Q: The target is the protein GrpE from Chloroflexota, and the binder is a nanobody. Residues are numbered sequentially along each chain as shown.
Target sequence: MSEPGDDRTVETTSNPDERTADPGALAGNGSAERPADQAESAAADPVAQLEAEREKAESYFRNWQRTAADFANYKRRVEQERSESHRLANAALVINLLPVFDDLDRAVASVDSHLAGLNWVQGIINIHQKFWRLLESMGVSEIPAEGAQFDPACHEAIARQAGPEGRVLHVVQKGYNLGGKVLRPAMVIVGDGTTPEAGQSGT
Starting nanobody: EVKLVESGGGLVQPGGSLRLSCAASGSKKIIISMGWYRQTPGKQRDLVADIFYLGSTNYGDSVKGRFTISRDNTKNTVYLQMNSLKPEDTAVYYCYGSIGNSRRYWGQGTQVTVSS

Here is the predicted structure of the unmutated complex.
Amino acid sequence: MSEPGDDRTVETTSNPDERTADPGALAGNGSAERPADQAESAAADPVAQLEAEREKAESYFRNWQRTAADFANYKRRVEQERSESHRLANAALVINLLPVFDDLDRAVASVDSHLAGLNWVQGIINIHQKFWRLLESMGVSEIPAEGAQFDPACHEAIARQAGPEGRVLHVVQKGYNLGGKVLRPAMVIVGDGTTPEAGQSGT
Amino acid sequence: EVKLVESGGGLVQPGGSLRLSCAASGSKKIIISMGWYRQTPGKQRDLVADIFYLGSTNYGDSVKGRFTISRDNTKNTVYLQMNSLKPEDTAVYYCYGSIGNSRRYWGQGTQVTVSS
């Protein structure tokens, strides 16, 4: 049903602070019995229609801002979840490789220095070095432990000995982080707060 | 027993250079990794640089491009050439060596001070 005289459509030239809106002055004169009264009432208040359209436009803009913020938060959350999923997959692979790396590390550590000139020894040392650099490139780092204060978040105490209370005295097995989170704790021997009777501060 | 003897620290003006040396003795095993950590008061030791027996190097982010690590395997000696020194490089520098496992050996530390 067409609206007589209501194609005074959009008047949307406005400053942000001035209220302009599209009118719809409509009730009205469509039938002999009632429309004139309704049409006159709507047509008589174009300022109120402009204010109503302005408020609707402001509502749409606030909704858009909220949706944009929600989408930005969603994108950030999805990227965080994707990154964490990749870290967990890498962690599972790396933790299964660490026993092999530990064995390689032990093998290299057992070689006497006078054998360092042998080609196959240098080959094994090169493999050890490449393996470690590969682990580093995946985000693996060694947990600092020797001489540090014991921290149960990244150290596992397997024994206690005489020494400063809570101080890491020896590292039995290296621990590693992946991407700033503990992959495998360092296995350590911790001081129990006692001093050996001999050899103390008599300095 | 492995002993590490450091030398070359001192006082230098900003923009200056120093070369640290650290000689290891007493090891029957290959010292797979040698390098330098530094410590400022109230902080943990931070990696400055390390170098593996076959020459692979790693540097802390704050020293990349300014510091160069090298080693002489016949002397079991590691060197740190420090160029373009800044006041924030002021620290005690510790040499270390590692034979794998968890056995690390540390030097006594040498003071490096960068101030005008």
């Amino acid at each position: 049903m067409s609206e007589p005289g209501d194609d005074r459509t959009v008047e949307t030239t406005s400053n942000p602070d001035e209220r302009t809106a599209d009118p719809g002055a409509l009730a009205g004169n469509g039938s002999a019995e009632r429309p004139a009264d309704q049409a006159e009432s709507a047509a008589a208040d174009p300022v109120a229609q402009l204010e109503a359209e302005r408020e609707k436009a402001e509502s749409y803009f606030r909704n858009w801002q909220r949706t944009a913020a929600d989408f930005a938060n969603y994108k950030r959350r999805v990227e965080q979840e994707r990154s964490e999923s990749h870290r967990l997959a890498n962690a599972a692979l790396v933790i299964n490789l660490l026993p092999v790396f530990d064995d390689l590390d032990r093998a290299v550590a057992s070689v006497d220095s006078h054998l360092a000139g042998l080609n196959w020894v240098q080959g094994i040392i090169n493999i050890h070095q490449k393996f470690w650099r590969l682990l580093e490139s995946m985000g693996v780092s060694e947990i600092p432990a020797e001489g540090a204060q014991f921290d149960p978040a990244c150290h596992e105490a397997i024994a206690r000995q005489a020494g400063p209370e809570g101080r890491v005295l020896h590292v039995v097995q290296k621990g590693y982080n992946l991407g700033g989170k503990v992959l495998r704790p360092a296995m350590v021997i911790v001081g129990d707060g006692t001093t050996p009777e001999a050899g103390q501060s008599g300095t | 027993e492995v002993k590490l003897v450091e030398s070359g620290g001192g006082l230098v003006q900003p923009g200056g250079s120093l070369r640290l040396s650290c000689a290891a003795s007493g090891s029957k095993k290959i010292i797979i990794s040698m390098g330098w950590y530094r410590q400022t008061p109230g902080k943990q030791r931070d990696l400055v640089a390390d170098i593996f027996y076959l020459g692979s190097t790693n540097y802390g982010d704050s020293v990349k491009g300014r510091f160069t690590i090298s080693r002489d395997n016949t002397k079991n000696t590691v060197y740190l050439q420090m160029n373009s020194l800044k006041p924030e490089d002021t620290a005690v520098y510790y040499c270390y060596g590692s034979i794998g496992n968890s056995r690390r050996y540390w030097g006594q530390g040498t003071q490096v001070t960068v101030s005008s």
Every structure and binding outcome discussed here is the output of a structure prediction model, not a laboratory measurement. The starting design is the first running best. The first mutant is Y53E/N101H/S102T. In CDR2, the binder's Tyr53 rests against the target's Ala116 and Ile125. In CDR3, Asn101 makes a backbone hydrogen bond to Asp105, and Ser102 lightly brushes Val171 and Val172. Where does this mutant stand relative to the running best in terms of binding the target: ahead, behind or level?

A: Far behind, by prediction. The model finds no pose it trusts, so there are no new contacts to read. One plausible factor is Y53E, which puts a negative charge where an aromatic ring had met nonpolar Ala116 and Ile125, but the three edits came together and none can be singled out. The running best stays as it was.

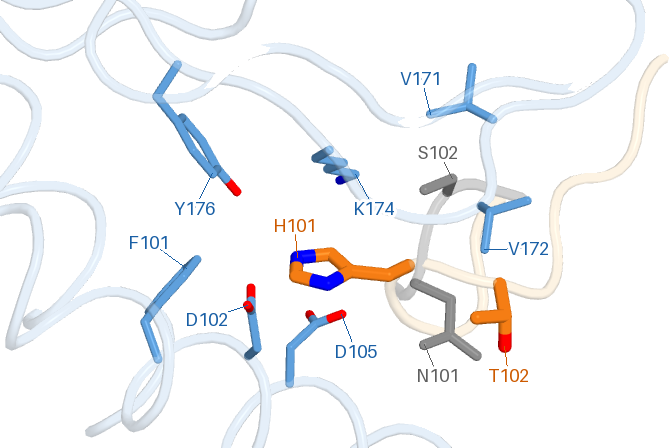
Close-up of N101H and S102T, with the old side chains gray, the new ones orange and target residues including Asp105, Val171, Val172 and Lys174 blue. Dashes in these pictures mark polar contacts in a single prediction; the text goes by what most predictions agree on, which may be fewer bonds.

Q: The next mutant is I30W/D50N/F52L. Ile30, in CDR1, pairs backbone to backbone with Val111 and lies against Val111, Ser113, Ala116 and Ile125. In CDR2, Asp50 forms a salt bridge with Arg133, and Phe52 covers Gln129 and Trp132. Should I expect these edits to boost binding?

A: No, expect a steep decline; the predicted complex loses its confident placement altogether. D50N may contribute, since asparagine has no charge to offer Arg133. The larger Trp30 and the non-aromatic Leu52 are equally open to suspicion, and this mutant can't separate them. The running best is unchanged.

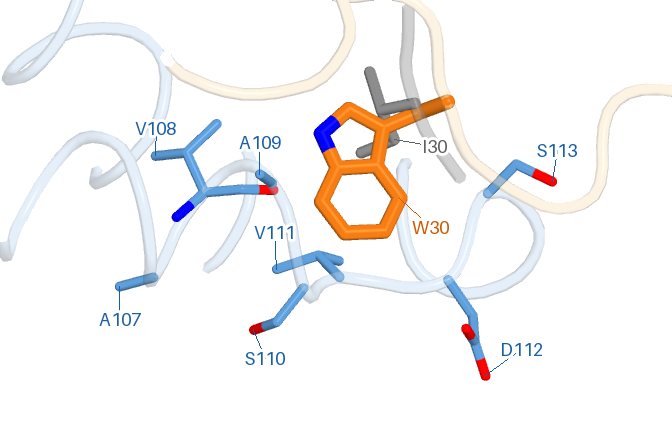
Close-up of I30W, laid onto the earlier design's pose, with target residues including Val111, Asp112 and Ser113.

Q: Now I30L/L54A/N101I. Ile30 has the contacts just described. Leu54, in CDR2, sits against Ile125 and Asn126, and Asn101 offers its backbone hydrogen bond to Asp105. Does this mutant lose affinity for the target?

A: No, it is predicted to gain affinity, by a clear margin. Leu30 keeps the backbone pairing with Val111 and still touches Val111 and Ile125. Ala54 has only light contact with Ile125, Asn126 and Gln129, while the neighbouring Gly55 gains a backbone hydrogen bond to Gln129. Ile101 keeps the backbone bond to Asp105 and now also lies against Phe101, Asp105, His128 and Trp132. A nonpolar side chain probably suits the aromatic rings there better than asparagine does, though the gain belongs to the trio. All three edits are carried forward, and this mutant becomes the running best.

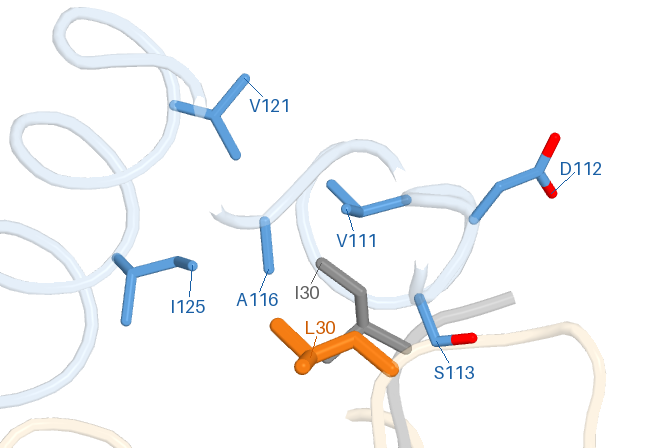
Close-up of I30L, with target residues including Val111, Ser113, Ala116 and Ile125.

Q: The next edit set is in CDR3: G100L/I101L/R103K. Gly100 lightly touches Asp105 and Ala109, Ile101 has the contacts it has just gained, and Arg103 grazes Ala109. Would you rate the set as positive, negative or null for affinity?

A: Negative, most likely, and strongly so. Leu100 now presses on Asp105, Val108, Ala109 and His128, and Lys103 reaches Glu146. Leu101, however, meets Asp105, Arg106 and Ala109 in place of Phe101, His128 and Trp132. In CDR1, Ile32 loses Val108 and Ile125, and Lys29 no longer rests against Ser110. A bulky side chain at 100 may push the loop out of place, but the edits were made together. None is kept.

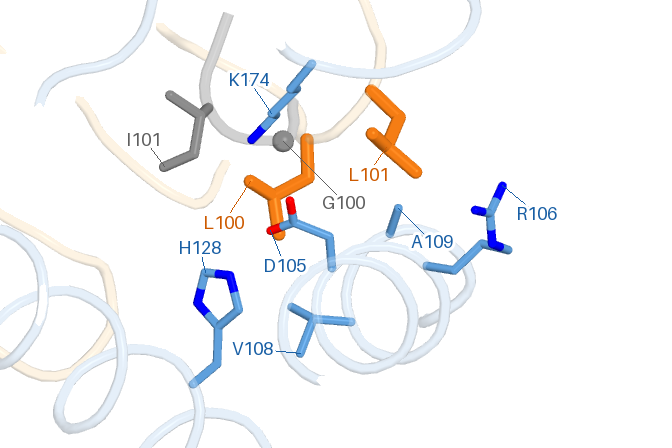
Close-up of G100L and I101L, with the old binder laid onto the new pose and target residues including Asp105, Val108, Ala109 and His128.

Q: Next is I32S/F52W/S102D. In the running best, Ile32 in CDR1 nestles against Val108, Ile125 and His128. Phe52 covers Gln129, Trp132 and Arg133. Ser102 in CDR3 hydrogen-bonds with Glu142 and Lys174. Should this mutant be considered a downgrade from the running best?

A: Yes, a downgrade by prediction, plain but not extreme. Ser32 keeps only faint contact with Val108 and His128. Trp52 touches His128, Gln129 and Trp132, so it holds much of the old surface. Asp102 lies against Lys174 but brings its negative charge close to Asp105. Ile101 gains Lys174 and loses His128, and Ala54 gains a backbone hydrogen bond to Gln129. Replacing nonpolar Ile32 with polar serine probably weakens a nonpolar patch, though the blame can't be divided among the three. The running best stands.

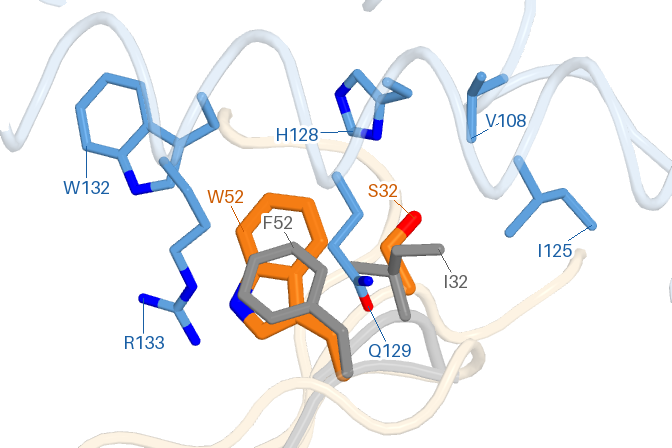
Close-up of I32S and F52W, with target residues including Val108, Ile125, Gln129 and Trp132.

Q: Consider K29P/S56E/N58Q. Lys29 in CDR1 has a side chain that hydrogen-bonds to the backbone of Ser110 and forms a salt bridge with Asp112. Ser56 in CDR2 makes backbone hydrogen bonds to Gln129 and Arg133 and a further hydrogen bond to Arg133. Asn58 makes slight contact with Arg133. Is the effect on interface affinity enhancing, neutral or detrimental?

A: Detrimental, and heavily so in the prediction. No reliable arrangement of the two proteins emerges, so the fate of each contact is unknown. Proline lacks the long, charged side chain that lets Lys29 reach Ser110 and Asp112, which may be part of the cause. The other two edits could matter as much. The running best is not altered.

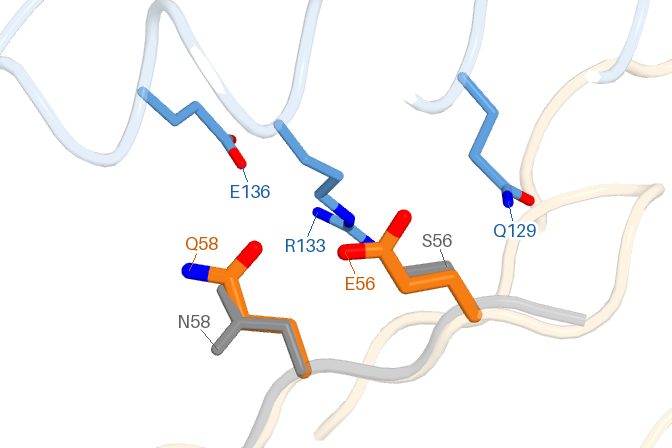
Close-up of S56E and N58Q, laid onto the earlier design's pose, with target residues Gln129, Arg133 and Glu136.

Q: Now a single edit, G100R. Gly100, in CDR3, makes only light contact with Asp105 and Ala109. Where does this mutant stand relative to the running best?

A: Far behind, according to the model, which no longer places the binder with confidence. Here the edit stands alone, so the predicted loss is its own. Arginine's charge is opposite to that of Asp105, yet this doesn't rescue it. Its sheer size beside Ala109 is the likelier problem. Gly100 remains.

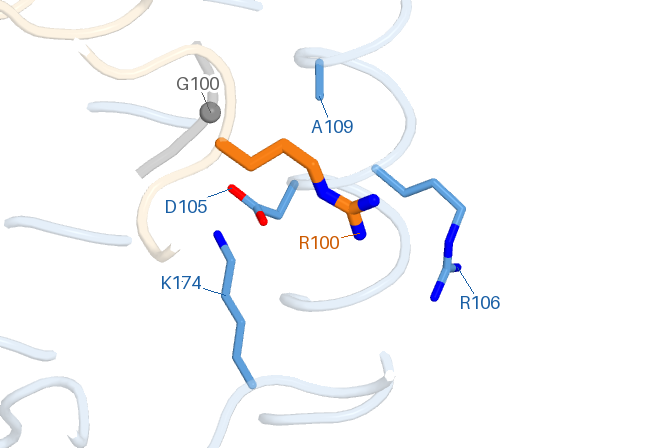
Close-up of G100R, with target residues Asp105, Arg106, Ala109 and Lys174.

Q: Another single edit is F52R, in CDR2. Phe52 covers Gln129, Trp132 and Arg133. Should I expect a boost in binding?

A: No, expect a large decline. The modelled complex has no dependable pose, and F52R alone is responsible. Arginine gives up the aromatic ring that faced Trp132 and adds a positive charge beside the target's own Arg133, so repulsion is a reasonable inference. Phe52 stays in the running best.

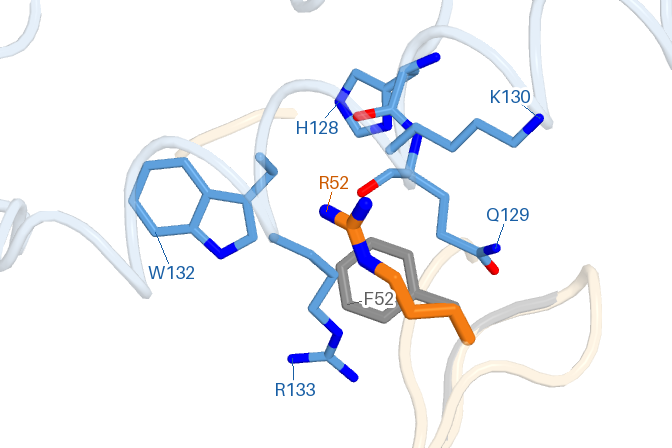
Close-up of F52R, laid onto the earlier design's pose, with target residues including Gln129, Trp132 and Arg133.

Q: D50I is also made alone. Asp50, in CDR2, holds its salt bridge with Arg133. Does the mutant lose affinity for the target?

A: Yes, much affinity is predicted to be lost, and the binding pose becomes unreliable. Isoleucine is uncharged and can't form a salt bridge with Arg133, which probably explains the loss. D50N, tested earlier in a group, also removed the charge and also fared badly. Asp50 is retained.

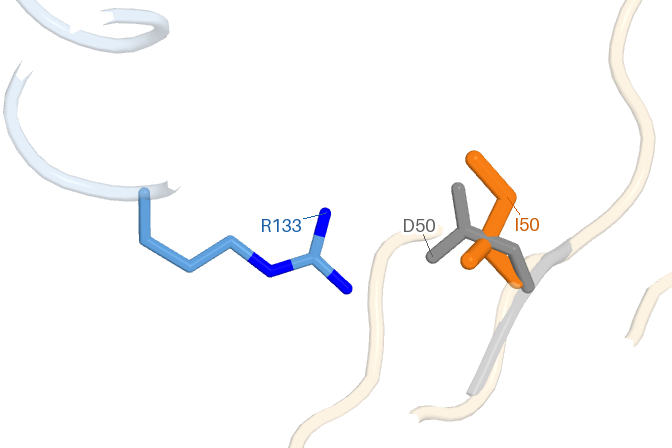
Close-up of D50I, laid onto the earlier design's pose, with target residue Arg133.

Q: The next mutant is K29N/G100A/S102D. Lys29 bonds to the backbone of Ser110 and pairs with Asp112. Gly100 lightly touches Asp105 and Ala109, and Ser102 hydrogen-bonds with Glu142 and Lys174. Would you rate it positive, negative or null for affinity?

A: Negative, most likely, and by a wide margin. The prediction offers no trustworthy contacts for the new residues. Asparagine is shorter than lysine and uncharged, so it may fail to replace Lys29's reach, but alanine at 100 and the added negative charge at 102 are also candidates. The set is dropped.

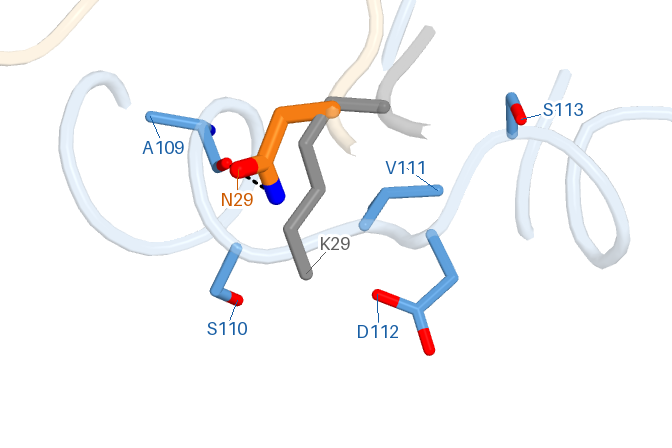
Close-up of K29N, with target residues including Ser110, Val111 and Asp112.

Q: Position 100 again, with G100D on its own. The glycine still lies lightly against Asp105 and Ala109. Should this mutant be considered a downgrade from the running best?

A: Yes, a severe downgrade in the model's estimate, with no settled pose. Repulsion from Asp105 may contribute, but the oppositely charged arginine failed here too, so charge alone is not a sufficient account. The simplest inference is that this spot tolerates side chains poorly. Gly100 stays.

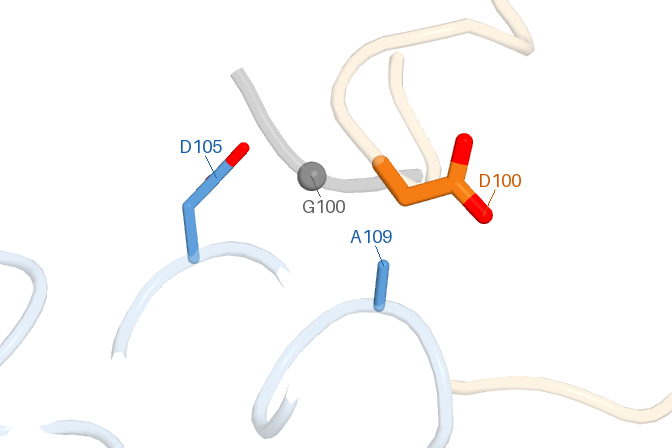
Close-up of G100D, laid onto the earlier design's pose, with target residues Asp105 and Ala109.

Q: Next door is S102G, again a single edit. Ser102 hydrogen-bonds with Glu142 and Lys174 and rests against Glu142. Is the effect on interface affinity enhancing, neutral or detrimental?

A: Enhancing, by prediction, and clearly so. Gly102 keeps no more than a faint touch on Glu142, and the hydrogen bonds to Glu142 and Lys174 are gone. The contacts therefore don't explain the gain, beyond suggesting that those bonds were not essential. S102G is carried forward and gives a new running best.

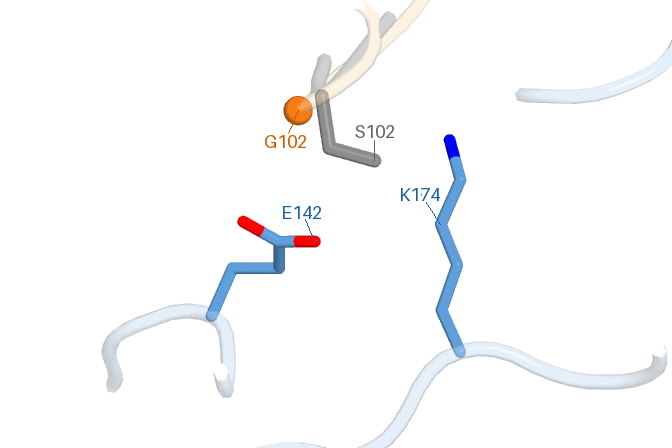
Close-up of S102G, with target residues Glu142 and Lys174.

Q: A54L, in CDR2, restores the starting residue at this position. Ala54 lightly touches Ile125, Asn126 and Gln129. Where does the mutant stand relative to the running best?

A: Level with it, by prediction. Leu54 gains firmer contact with Ile125 and Asn126, but Gly55 loses its backbone hydrogen bond to Gln129. The two changes may roughly cancel. With no predicted advantage, the edit is not adopted, and Ala54 remains.

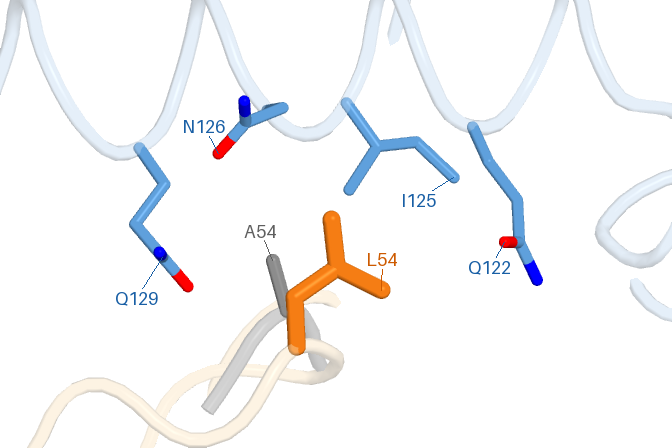
Close-up of A54L, with target residues Gln122, Ile125, Asn126 and Gln129.

Q: Now D50P/T57A/G100V. Asp50 has its salt bridge with Arg133, though it also lies near the like-charged Glu136. Thr57, in CDR2, lightly touches Arg133, and Gly100 brushes Asp105, Ala109 and Lys174. Should I expect a boost in binding?

A: No, expect a drastic decline, with no pose the model can support. Proline removes the charge that faces Arg133, and valine adds bulk at 100. Single edits at both positions were already predicted to be very harmful, so either could suffice here, though this trio doesn't show which dominates. Nothing is carried forward.

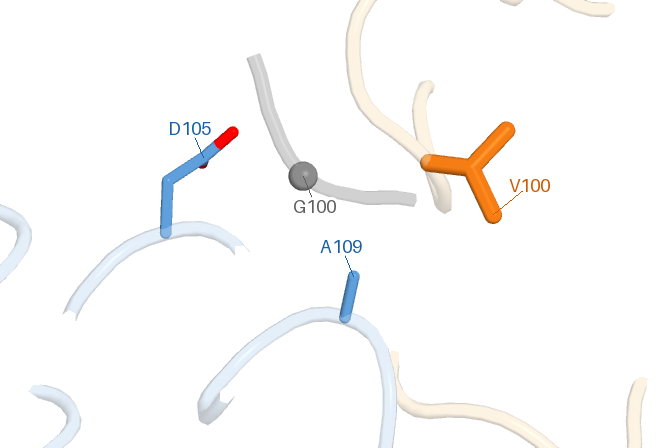
Close-up of G100V, laid onto the earlier design's pose, with target residues Asp105 and Ala109.

Q: The next mutant is G55Q/S56Q/I101F. Gly55 makes a backbone hydrogen bond to Gln129. Ser56 bonds through its backbone to Gln129 and Arg133 and makes another hydrogen bond to Arg133. Ile101 lies against Phe101, Asp105, His128 and Trp132, with backbone bonds to Asp105 and Lys174. Does this mutant lose affinity?

A: Yes, a great deal is predicted to be lost, and the binding mode can't be read with confidence. All three new side chains are larger than the ones they replace, so crowding is a fair guess, but no single edit can be blamed. The running best keeps its original residues at all three positions.

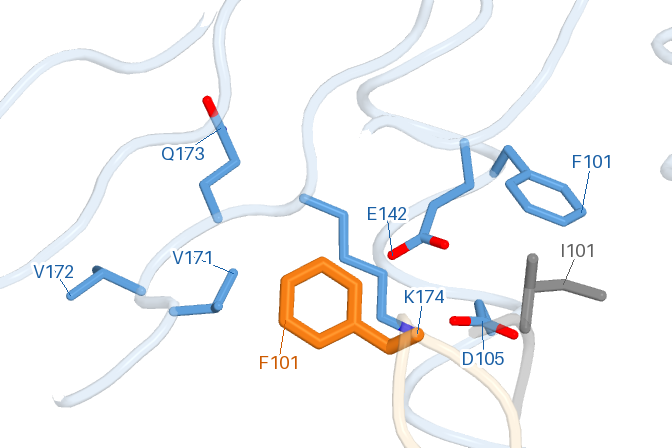
Close-up of I101F, laid onto the earlier design's pose, with target residues including Phe101, Asp105 and Lys174.

Q: K29R is a single edit in CDR1. Lys29 hydrogen-bonds to the backbone of Ser110, rests against that residue and forms a salt bridge with Asp112. Would you rate the edit positive, negative or null for affinity?

A: Null, most likely. Arg29 keeps both the hydrogen bond to the Ser110 backbone and the contact with Ser110. The salt bridge with Asp112 is no longer seen, while Ala54 gains contact with Asn126. Arginine is also long and positively charged, which probably lets it stand in for lysine. The edit isn't adopted, and Lys29 stays.

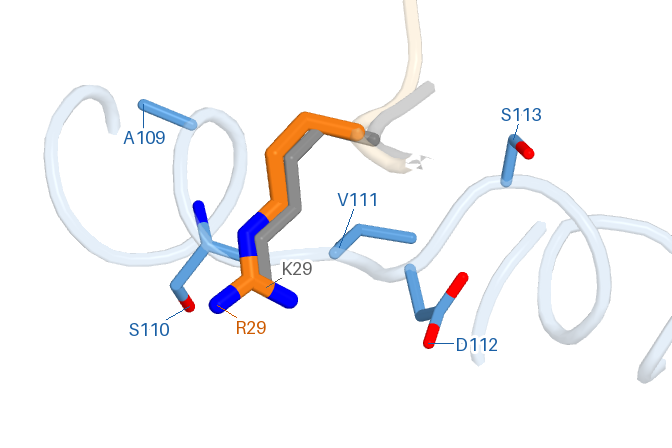
Close-up of K29R, with target residues including Ser110, Val111 and Asp112.

Q: Consider F52M/S56T/I101E. Phe52 covers Gln129, Trp132 and Arg133. Ser56 has its hydrogen bonds to Gln129 and Arg133, and Ile101 sits among Phe101, Asp105, His128 and Trp132. Should this mutant be considered a downgrade from the running best?

A: Yes, a very large one by prediction, again without a confident pose. Glutamate at 101 would put a negative charge near Asp105 and in place of a nonpolar side chain, a likely source of trouble. Losing the aromatic ring at 52 may add to it, and the edits can't be separated. The running best holds.

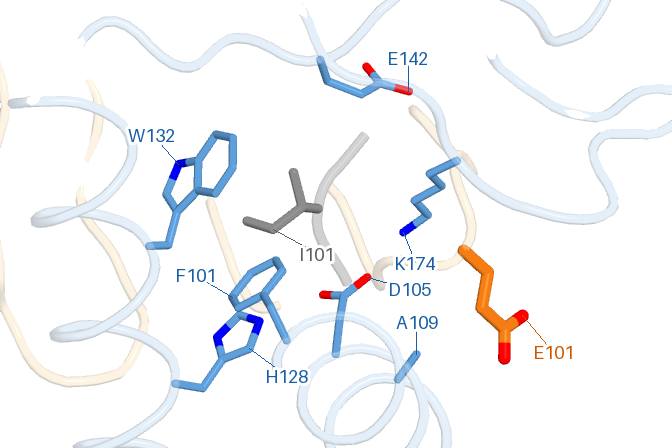
Close-up of I101E, laid onto the earlier design's pose, with target residues including Phe101, Asp105, His128 and Trp132.

Q: Which design is the overall best, and how does it differ from the start?

A: It is the S102G mutant, which carries I30L/L54A/N101I/S102G relative to the start. It is predicted to bind far better than the starting design, although the model is only moderately confident in its interface.
Final nanobody: EVKLVESGGGLVQPGGSLRLSCAASGSKKLIISMGWYRQTPGKQRDLVADIFYAGSTNYGDSVKGRFTISRDNTKNTVYLQMNSLKPEDTAVYYCYGSIGIGRRYWGQGTQVTVSS

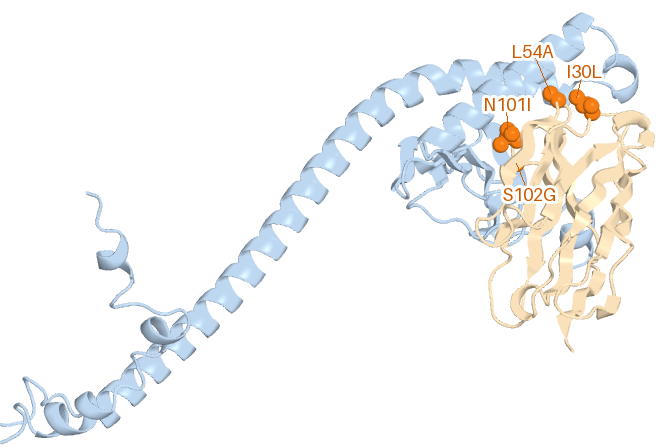
The whole final complex, with the target pale blue, the binder pale orange and the side chains that differ from the start shown as orange spheres.

Q: What does this target want from a binder?

A: The predictions favor a nonpolar and aromatic core ringed by a few well-placed charges. At 50, keep an acidic residue facing the target's Arg133; losing the charge was very costly when tested alone. At 52, keep phenylalanine against Gln129 and Trp132. Arginine alone failed there, while leucine, tryptophan and methionine did poorly only in groups, so the case against them is weaker. At 29, use a long, basic side chain that reaches the Ser110 backbone: lysine and arginine are predicted to be equivalent.

In CDR3, leave glycine at 100. Every replacement tried there fared badly, two of them alone. Isoleucine at 101 suits the surface around Phe101, His128 and Trp132, though all the evidence there comes from grouped edits. Glycine at 102 is favored over serine for reasons the contacts don't reveal.

Other positions call for more caution. Leucine at 30 arrived in a successful group, and isoleucine at 32 and tyrosine at 53 give nonpolar or aromatic contact near Ile125, but none was tested alone. Position 54 accepts alanine or leucine equally. Gly55 and Ser56 supply backbone hydrogen bonds to Gln129, and changes there failed only in company. Above all, the predictions advise against bulk at 100, positive charge at 52 and loss of the negative charge at 50.